The target is a DUF4326 domain-containing protein, with the sequence: MPAAPATAPHRVQLKRIKGWKMPENTVKIDRTTRWGNPFTPAACGSVAAAVANHAAWMKGALAAPDGAVPPSVEEIRGALRGRHLACWCALNGPCHADLMLKIANGR

The starting binder is a nanobody, numbered sequentially along its chain: QVQLVETGGGLVQPGGSLRLSCTASGFTFSTEYMTWYRQAPGKQRELVAVISSNGGYTNYTDSVRGRFTISRDNTKNMVYLQMNSLKPEDTAVYYCNVLTELSWGQGTQVTVSS

A model of the two together, with the target as the first chain:
């Protein structure tokens, strides 16, 4: 039988609740993975500034603190296209996942 | 399709002021954080300022804090950067952007000649 149509890729908030499981078709993109944001809110002064610095880094306009090179558009599409992206950020605030979803699923 | 058009740049003497404007279209402007970046010759682009969707939160890079003010008008889909006490080191092309946009616009040139 064909699989049910997938929902559009979206952000998932990671949770520390007993019994919580990451949904199917979801990739963790927090700082423990290569997809994480190397810019911390503490170093940047806020979550919004950290997300903005991540975006500039992804665009080739800003070097990461540890010299890390951003993943390429091709790498992101190959690994993340069609997948939900999980991070700790509150869903009602900014997150680097928003840009990563756009890159992975845009043309 | 997202479009961001920067205007208001120009030539100004040290200590002068300029107001940059950014016209936004192609997305729901009122729900997005907006940013200004700048790029001086031979340097990487750097974040200058960020503003939350309702304008209630702003933050600035240290070198411009107290001199530059980011603001927005959600009824006109506009973002502004008021630049006071300009210094030669503020010379750069200035870009606005939305956090979820990968590409850059043309920007607007600011030149502060000593």
């Amino acid at each position: 039988m064909p699989a049910a149509p997938a929902t559009a890729p979206h952000r998932v908030q990671l949770k520390r609740i007993k019994g919580w499981k990451m949904p199917e078709n979801t990739v963790k993109i927090d700082r423990t993975t290569r997809w994480g944001n190397p810019f911390t809110p503490a170093a940047c002064g806020s979550v919004a500034a950290a997300v903005a610095n991540h975006a500039a880094w992804m665009k080739g306009a800003l070097a990461a603190p540890d010299g890390a090179v951003p993943p390429s558009v091709e790498e992101i599409r190959g690994a993340l296209r069609g997948r939900h992206l999980a991070c700790w950020c509150a869903l009602n605030g900014p997150c680097h996942a928003d840009l990563m979803l756009k890159i992975a699923n845009g043309r | 399709q997202v479009q961001l058009v920067e205007t208001g740049g120009g030539l100004v003497q040290p200590g002068g002021s300029l107001r940059l404007s950014c016209t936004a279209s192609g997305f729901t402007f009122s729900t997005e954080y907006m940013t200004w970046y700048r790029q001086a010759p031979g340097k990487q682009r750097e974040l200058v300022a960020v503003i939350s969707s309702n304008g209630g939160y702003t933050n600035y890079t240290d070198s411009v804090r107290g001199r530059f003010t980011i603001s927005r008008d959600n009824t006109k889909n506009m973002v502004y950067l008021q630049m006071n006490s300009l210094k030669p080191e503020d010379t750069a092309v200035y870009y606005c952007n939305v956090l979820t946009e990968l590409s850059w616009g043309q920007g607007t040139q600011v030149t502060v000649s000593s």

All structures and binding effects here are predictions drawn from modelled interfaces, and none has been measured.

## Step 1: positions 33 and 100

Our model estimates that p.Tyr33Phe with p.Thr100Glu diminishes binding. In the starting design, the binder's CDR1 Tyr33 rests against target Ala48 and Pro94, while CDR3 Thr100 meets target Asp98 and Lys102, hydrogen-bonding to the lysine through its backbone. The variant has no reliable placement on the target. Losing the tyrosine hydroxyl or putting an acid near Asp98 could be responsible. The starting design remains the template.

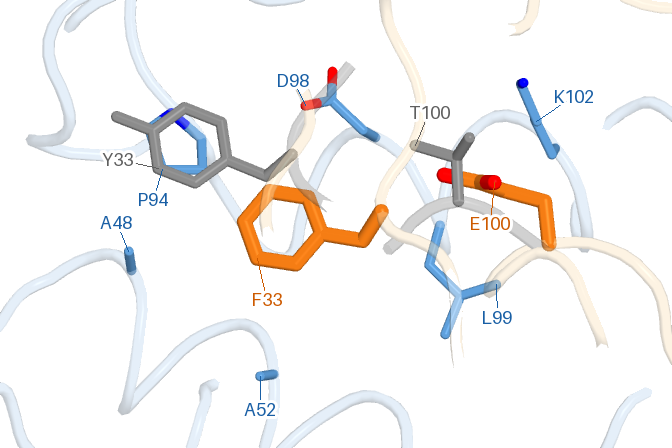
Edits p.Thr100Glu and p.Tyr33Phe, with old side chains in gray, new ones in orange, and target residues including Pro94, Asp98 and Lys102 in blue. These views use one predicted model apiece and draw its polar contacts as dashes; the text follows the consensus of the predictions, so the two can differ.

## Step 2: positions 33 and 99

Once p.Tyr33Glu and p.Leu99Glu are introduced, the nanobody is predicted to be a weaker binder. Its Tyr33 covers target Ala48 and Pro94, and its CDR3 Leu99 touches target Ala52. The variant does not dock convincingly, plausibly because these nonpolar partners offer a carboxylate nothing in return for the water it must shed. Neither edit is kept.

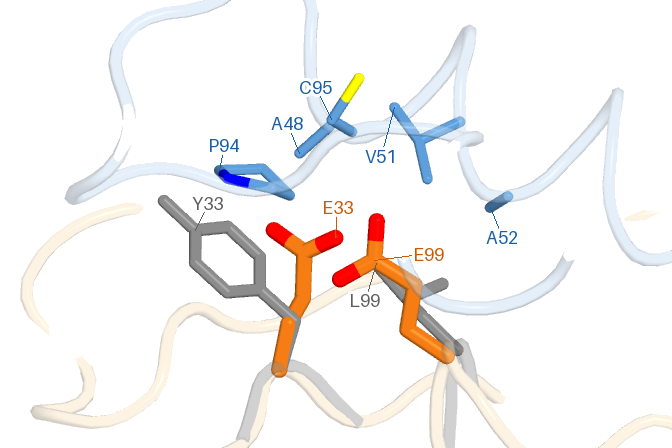
Edits p.Leu99Glu and p.Tyr33Glu, laid onto the template's pose, near target Ala48, Ala52 and Pro94.

## Step 3: positions 100 and 102

Evaluated together, p.Thr100Asp and p.Leu102Glu are predicted to hurt binding. The first would put an acid beside target Asp98 as well as Lys102, and the second replaces a CDR3 leucine lying against target Ile103. Charge repulsion and lost hydrophobic contact are both reasonable suspects, but the modelled complex is too uncertain to show either. The template stands.

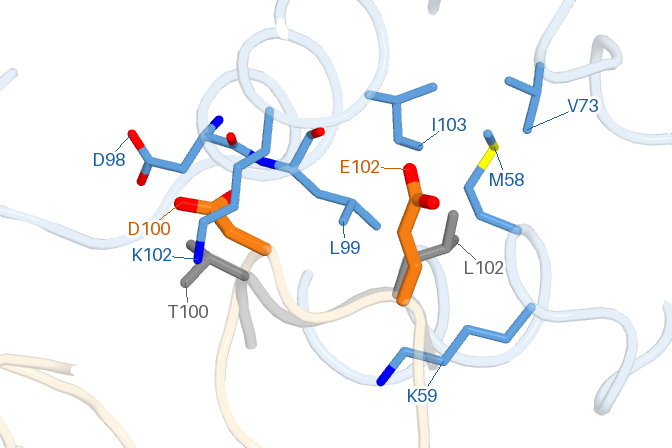
Edits p.Thr100Asp and p.Leu102Glu, laid onto the template's pose, near target Asp98, Lys102 and Ile103.

## Step 4: position 97

Under p.Asn97Ser, interaction with the target is expected to be strongly favoured. At the base of the binder's CDR3, Asn97 only grazes target Lys59, whereas serine hydrogen-bonds to it. Elsewhere, binder Tyr37 gains side-chain contact with target Ala52, and binder Val50 with Ala48. The smaller residue probably both positions its hydroxyl well and lets this face settle against the target helix. This variant becomes the template.

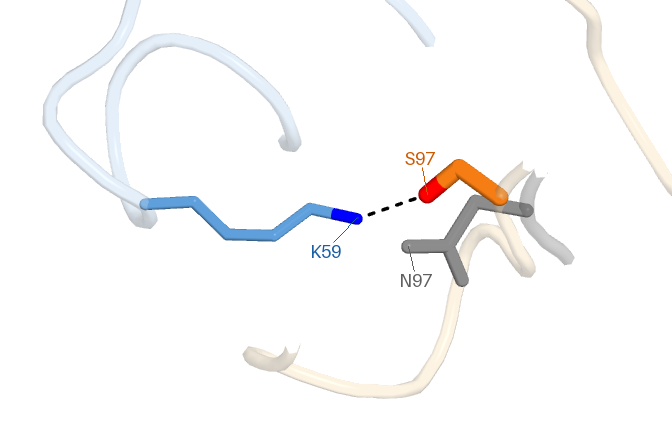
Edit p.Asn97Ser beside target Lys59.

## Step 5: positions 50 and 99

For p.Val50Met with p.Leu99Phe, the computed result is weaker binding. In the binder's CDR2, methionine retains valine's contact with target Ala48 and reaches Ala49. In CDR3, phenylalanine retains leucine's contacts with target Val51 and Ala52 and reaches Pro94. These added contacts do not explain the decline, though the extra bulk may be awkward against so close a helix. Both edits are dropped.

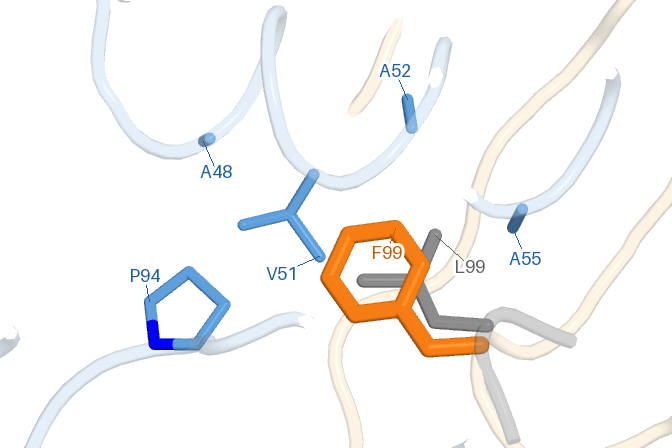
Edit p.Leu99Phe among target Val51, Ala52 and Pro94.

## Step 6: positions 33 and 102

The combination of p.Tyr33Lys and p.Leu102Ile seems, by prediction, to hurt badly. In the template, binder Tyr33 lies against target Pro94, and binder Leu102 nestles among target Met58, Leu99 and Ile103. No dependable complex emerges for the variant. Lysine trades a ring for a flexible, charged chain, and isoleucine branches closer to the backbone than leucine, so either could spoil the fit. The template is unchanged.

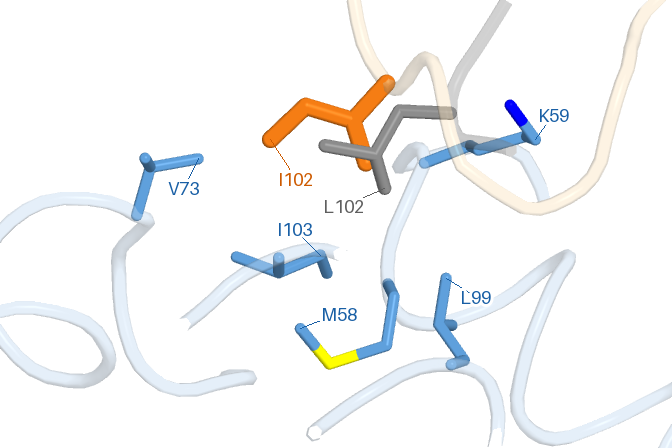
Edit p.Leu102Ile beside target Met58, Leu99 and Ile103.

## Step 7: positions 33 and 99

Our model estimates that p.Tyr33Thr with p.Leu99Phe greatly diminishes binding. Binder Tyr33 and Leu99 normally cover target Pro94, Val51 and Ala52, but the variant's position cannot be trusted. Since Phe99 still gave a defined interface in step 5, suspicion falls on the short threonine, although this pair cannot isolate it. Neither edit goes forward.

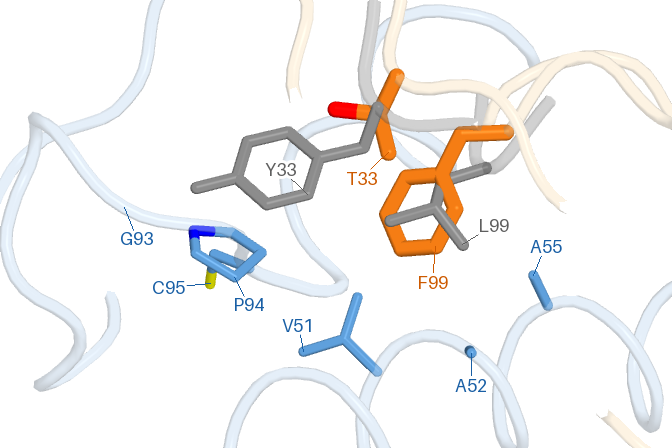
Edits p.Leu99Phe and p.Tyr33Thr near target Val51, Ala52 and Pro94.

## Step 8: position 33

Once p.Tyr33Phe is introduced alone, the nanobody becomes a much weaker binder in the prediction. The ring still meets target Pro94. Binder Thr100 gains contact with target Lys102, while binder Leu102 loses target Leu99. Those shifts hardly account for so large a drop. The hydroxyl is the only chemical difference, so it appears to matter, perhaps by orienting the ring, although no hydrogen bond from it to the target is seen. Tyr33 stays.

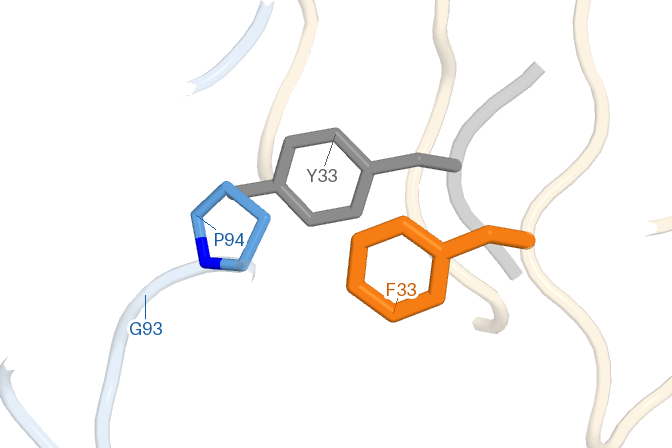
Edit p.Tyr33Phe beside target Gly93 and Pro94.

## Step 9: positions 99 and 102

Assessed as a pair, p.Leu99Ile and p.Leu102Arg are predicted to hurt binding severely. Binder Leu99 sits firmly against target Val51 and Ala52, but isoleucine only brushes Val51, Ala55 and Leu99. Arginine gives up leucine's seat among target Met58, Leu99 and Ile103 for glancing contacts with Lys59, Val73 and Ile103. Binder Tyr37 and Thr100 also loosen from target Ala52 and Asp98, respectively. Leucine's shape and hydrophobicity seem to suit these sites, and the template keeps both leucines.

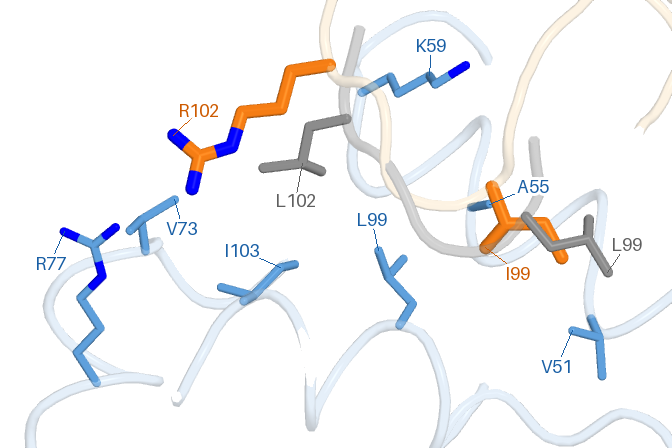
Edits p.Leu99Ile and p.Leu102Arg near target Val51, Ala55, Lys59, Val73 and Ile103.

## Step 10: positions 101 and 103

With p.Glu101Asp and p.Ser103Thr in CDR3, the modelled interaction is favoured. Asp101 keeps the backbone hydrogen bond to target Lys59 but gives up glutamate's salt bridge to target Lys102. Thr103, like serine, only skims Lys59. Binder Val98 gains a backbone hydrogen bond to Lys59, while binder Leu99 slips off target Val51. A better arrangement of the loop around Lys59 may outweigh these losses, though the credit cannot be divided. Both edits enter the template.

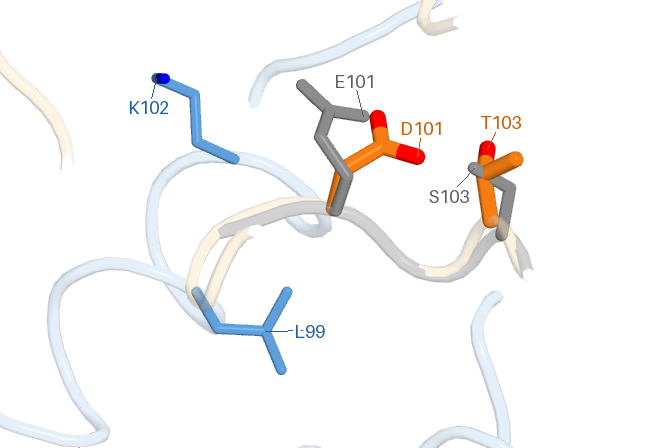
Edits p.Glu101Asp and p.Ser103Thr, with target Leu99 and Lys102.

## Step 11: position 101

The calculation for p.Asp101Ala gives weaker binding. The binder's backbone hydrogen bond from this position to target Lys59 survives, and binder Leu99 even regains target Val51, so the contacts leave the loss unexplained. Aspartate may help shape the loop, or its charge may complement the nearby target lysines from a distance. Asp101 is retained.

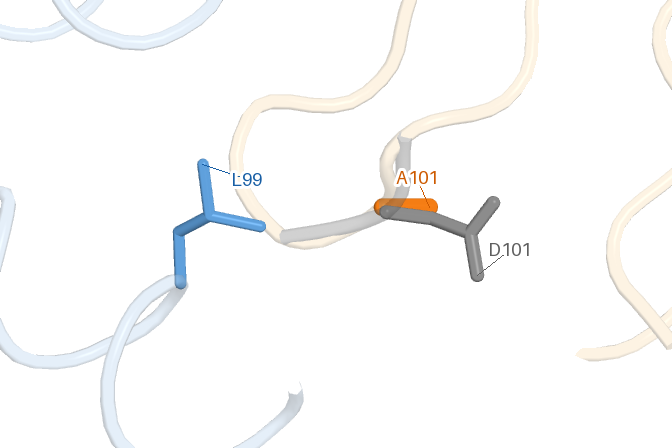
Edit p.Asp101Ala near target Leu99.

## Step 12: positions 57 and 97

In the prediction, p.Tyr57Lys with p.Ser97Arg appears to do considerable harm. The binder's CDR2 Tyr57 leans on target Ala48, whereas lysine finds no lasting partner. Arg97 lies against target Ala55 in place of serine's hydrogen bond to Lys59, and the backbone bonds from binder Val98 and Asp101 to Lys59 vanish too. Binder Val50 loses target Ala48, and new contacts from binder Tyr33 and Leu99 do not compensate. A long cation probably crowds and repels Lys59. Both edits are discarded.

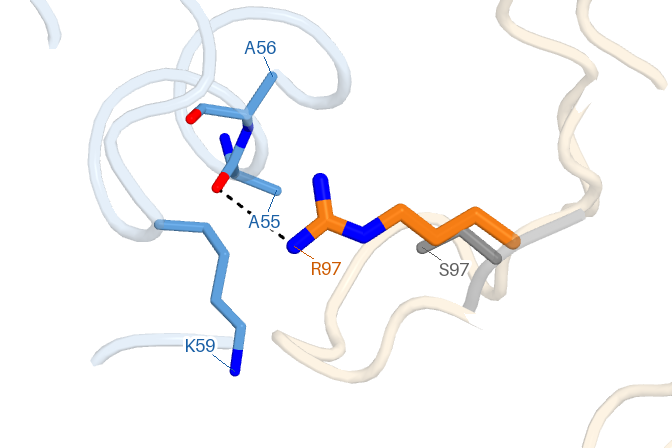
Edit p.Ser97Arg beside target Ala55, Ala56 and Lys59.

## Step 13: positions 35 and 57

Our model estimates that p.Thr35Val with p.Tyr57Asp boosts binding. In the binder's CDR1, Thr35 is only just in reach of target Ala52, while valine, similar in shape but wholly nonpolar, fits against it. Asp57 surrenders tyrosine's contact with target Ala48 and makes no persistent replacement. Binder Leu99 recovers target Val51. Better hydrophobic packing along the helix is a plausible explanation, but neither edit is tested alone. Both join the template.

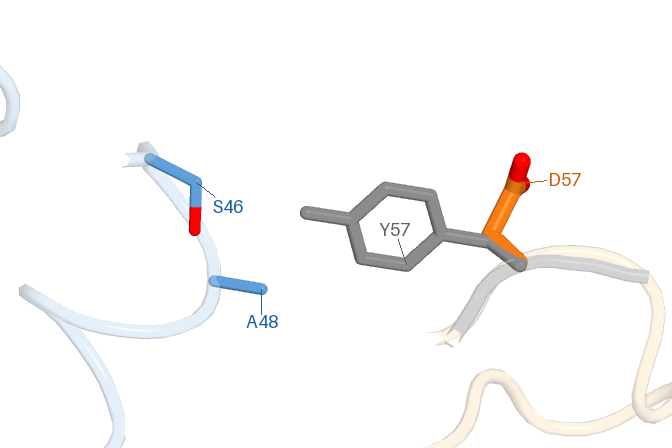
Edit p.Tyr57Asp near target Ser46 and Ala48.

## Step 14: positions 57 and 101

Once p.Asp57Phe and p.Asp101Glu are in place, the nanobody is expected to bind more weakly. Phe57 restores an aromatic contact with target Ala48, and Glu101 keeps its backbone hydrogen bond to target Lys59. However, binder Val98 loses its own bond to Lys59, the one that appeared in step 10. This suggests that the shorter acid supports the loop's geometry, though Phe57 may share the blame. The template keeps both aspartates.

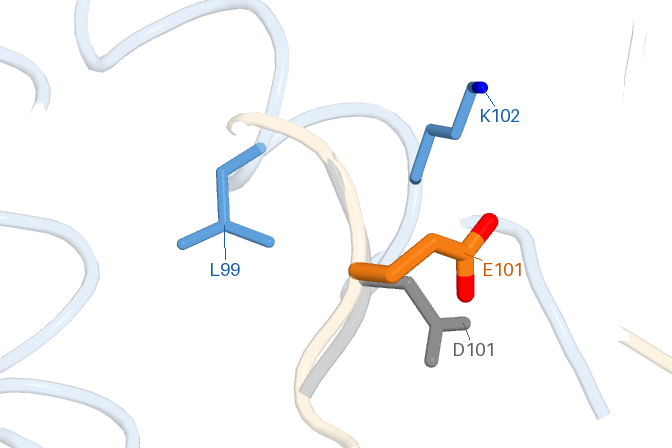
Edit p.Asp101Glu near target Leu99 and Lys102.

## Step 15: position 50

On evaluation, p.Val50Thr is predicted neither to help nor to hurt binding appreciably. Binder Thr50 touches target Ala48 just as valine does. The two side chains have nearly the same branched shape, which seems to count for more here than polarity. With no clear gain, Val50 stays in the template.

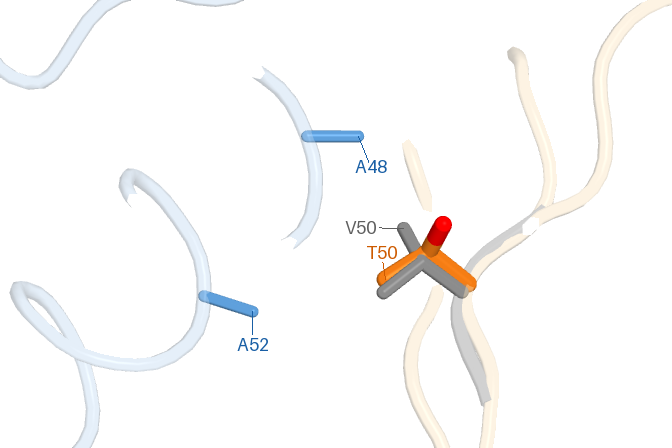
Edit p.Val50Thr beside target Ala48 and Ala52.

## Step 16: position 97

Under p.Ser97Lys, the computed interaction is strongly disfavoured. Serine's hydrogen bond to target Lys59 gives way to a faint contact with Ala55. Binder Val98 and Asp101 lose their backbone bonds to Lys59, and binder Leu102 leaves target Met58. Binder Tyr33, Leu99 and Thr100 pick up other contacts, to little avail. The pattern resembles that with arginine, now from a single edit, suggesting that a long side chain here displaces CDR3 from Lys59. Ser97 is kept.

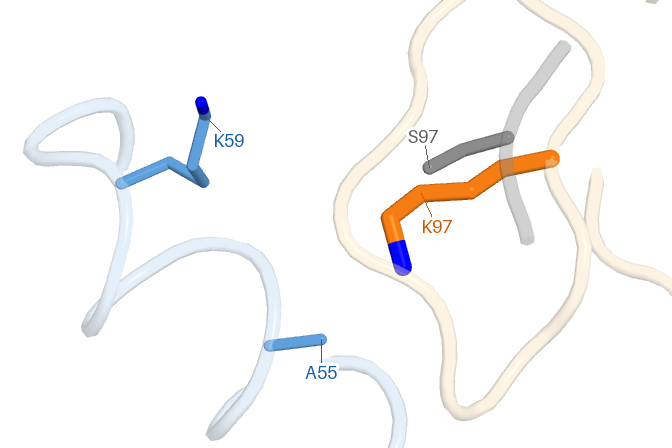
Edit p.Ser97Lys beside target Ala55 and Lys59.

## Step 17: positions 97 and 102

For p.Ser97Glu with p.Leu102Asn, the computed outcome is much weaker binding. Binder Glu97 forms a salt bridge with target Lys59, but binder Val98 loses its backbone bond to that lysine. Asn102 abandons target Met58, Leu99 and Ile103 for Lys59, and binder Trp104 loses target Ala61. Binder Tyr33, Leu99 and Thr100 gain the same contacts as with Lys97, hinting that length at 97 shifts the loop whatever the charge. Losing the leucine may also cost a good deal. Neither edit is adopted.

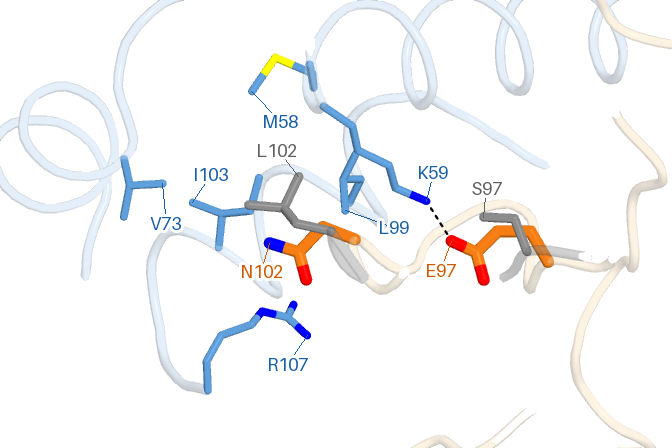
Edits p.Leu102Asn and p.Ser97Glu among target Met58, Lys59, Leu99 and Ile103.

## The resulting design

The best design is the template from step 13, carrying p.Thr35Val, p.Tyr57Asp, p.Asn97Ser, p.Glu101Asp and p.Ser103Thr. Its interface is confidently modelled, and it is predicted to bind far better than the starting nanobody.

Its sequence is: QVQLVETGGGLVQPGGSLRLSCTASGFTFSTEYMVWYRQAPGKQRELVAVISSNGGDTNYTDSVRGRFTISRDNTKNMVYLQMNSLKPEDTAVYYCSVLTDLTWGQGTQVTVSS

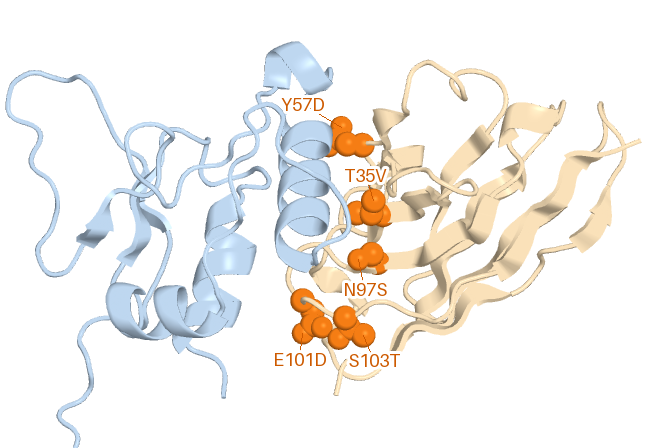
The whole final complex, with the target in pale blue, the binder in pale orange and side chains that differ from the start as orange spheres.

## What the target asks of a binder

The predictions favour a binder whose CDR3 closes around target Lys59. That calls for a small polar serine at 97, with backbone hydrogen bonds from Val98 and Asp101. Aspartate at 101 does better than alanine and, in paired edits, glutamate. Thr103 accompanies it, with its own contribution unknown.

The alanine-rich target helix from Ala48 to Ala56 suits moderately sized, mostly nonpolar partners: binder Val35, Leu47, Leu99 and either valine or threonine at 50. Binder Tyr33 is preferred against target Pro94, hydroxyl included, and binder Leu102 against target Met58, Leu99 and Ile103. Binder Thr100 rests on target Asp98, while position 57 seems to need no direct contact.

Several unedited binder residues complete the modelled interface, so their importance is untested. Framework Tyr37 hydrogen-bonds to the backbone of target Ala52, and Gln44, Arg45 and Trp104 hold the target's Ala61 to Ala63 loop. Binder Glu32 pairs with target Lys102, and binder Asn59 with target Ser46.

The predictions argue against long side chains at binder position 97 and against replacing Tyr33. They also discourage acids at 100 and substitutes for the leucines at 99 and 102, though that evidence comes only from paired edits. An extra contact or salt bridge is no assurance of better predicted binding, particularly when the backbone hydrogen bonds to target Lys59 are disturbed.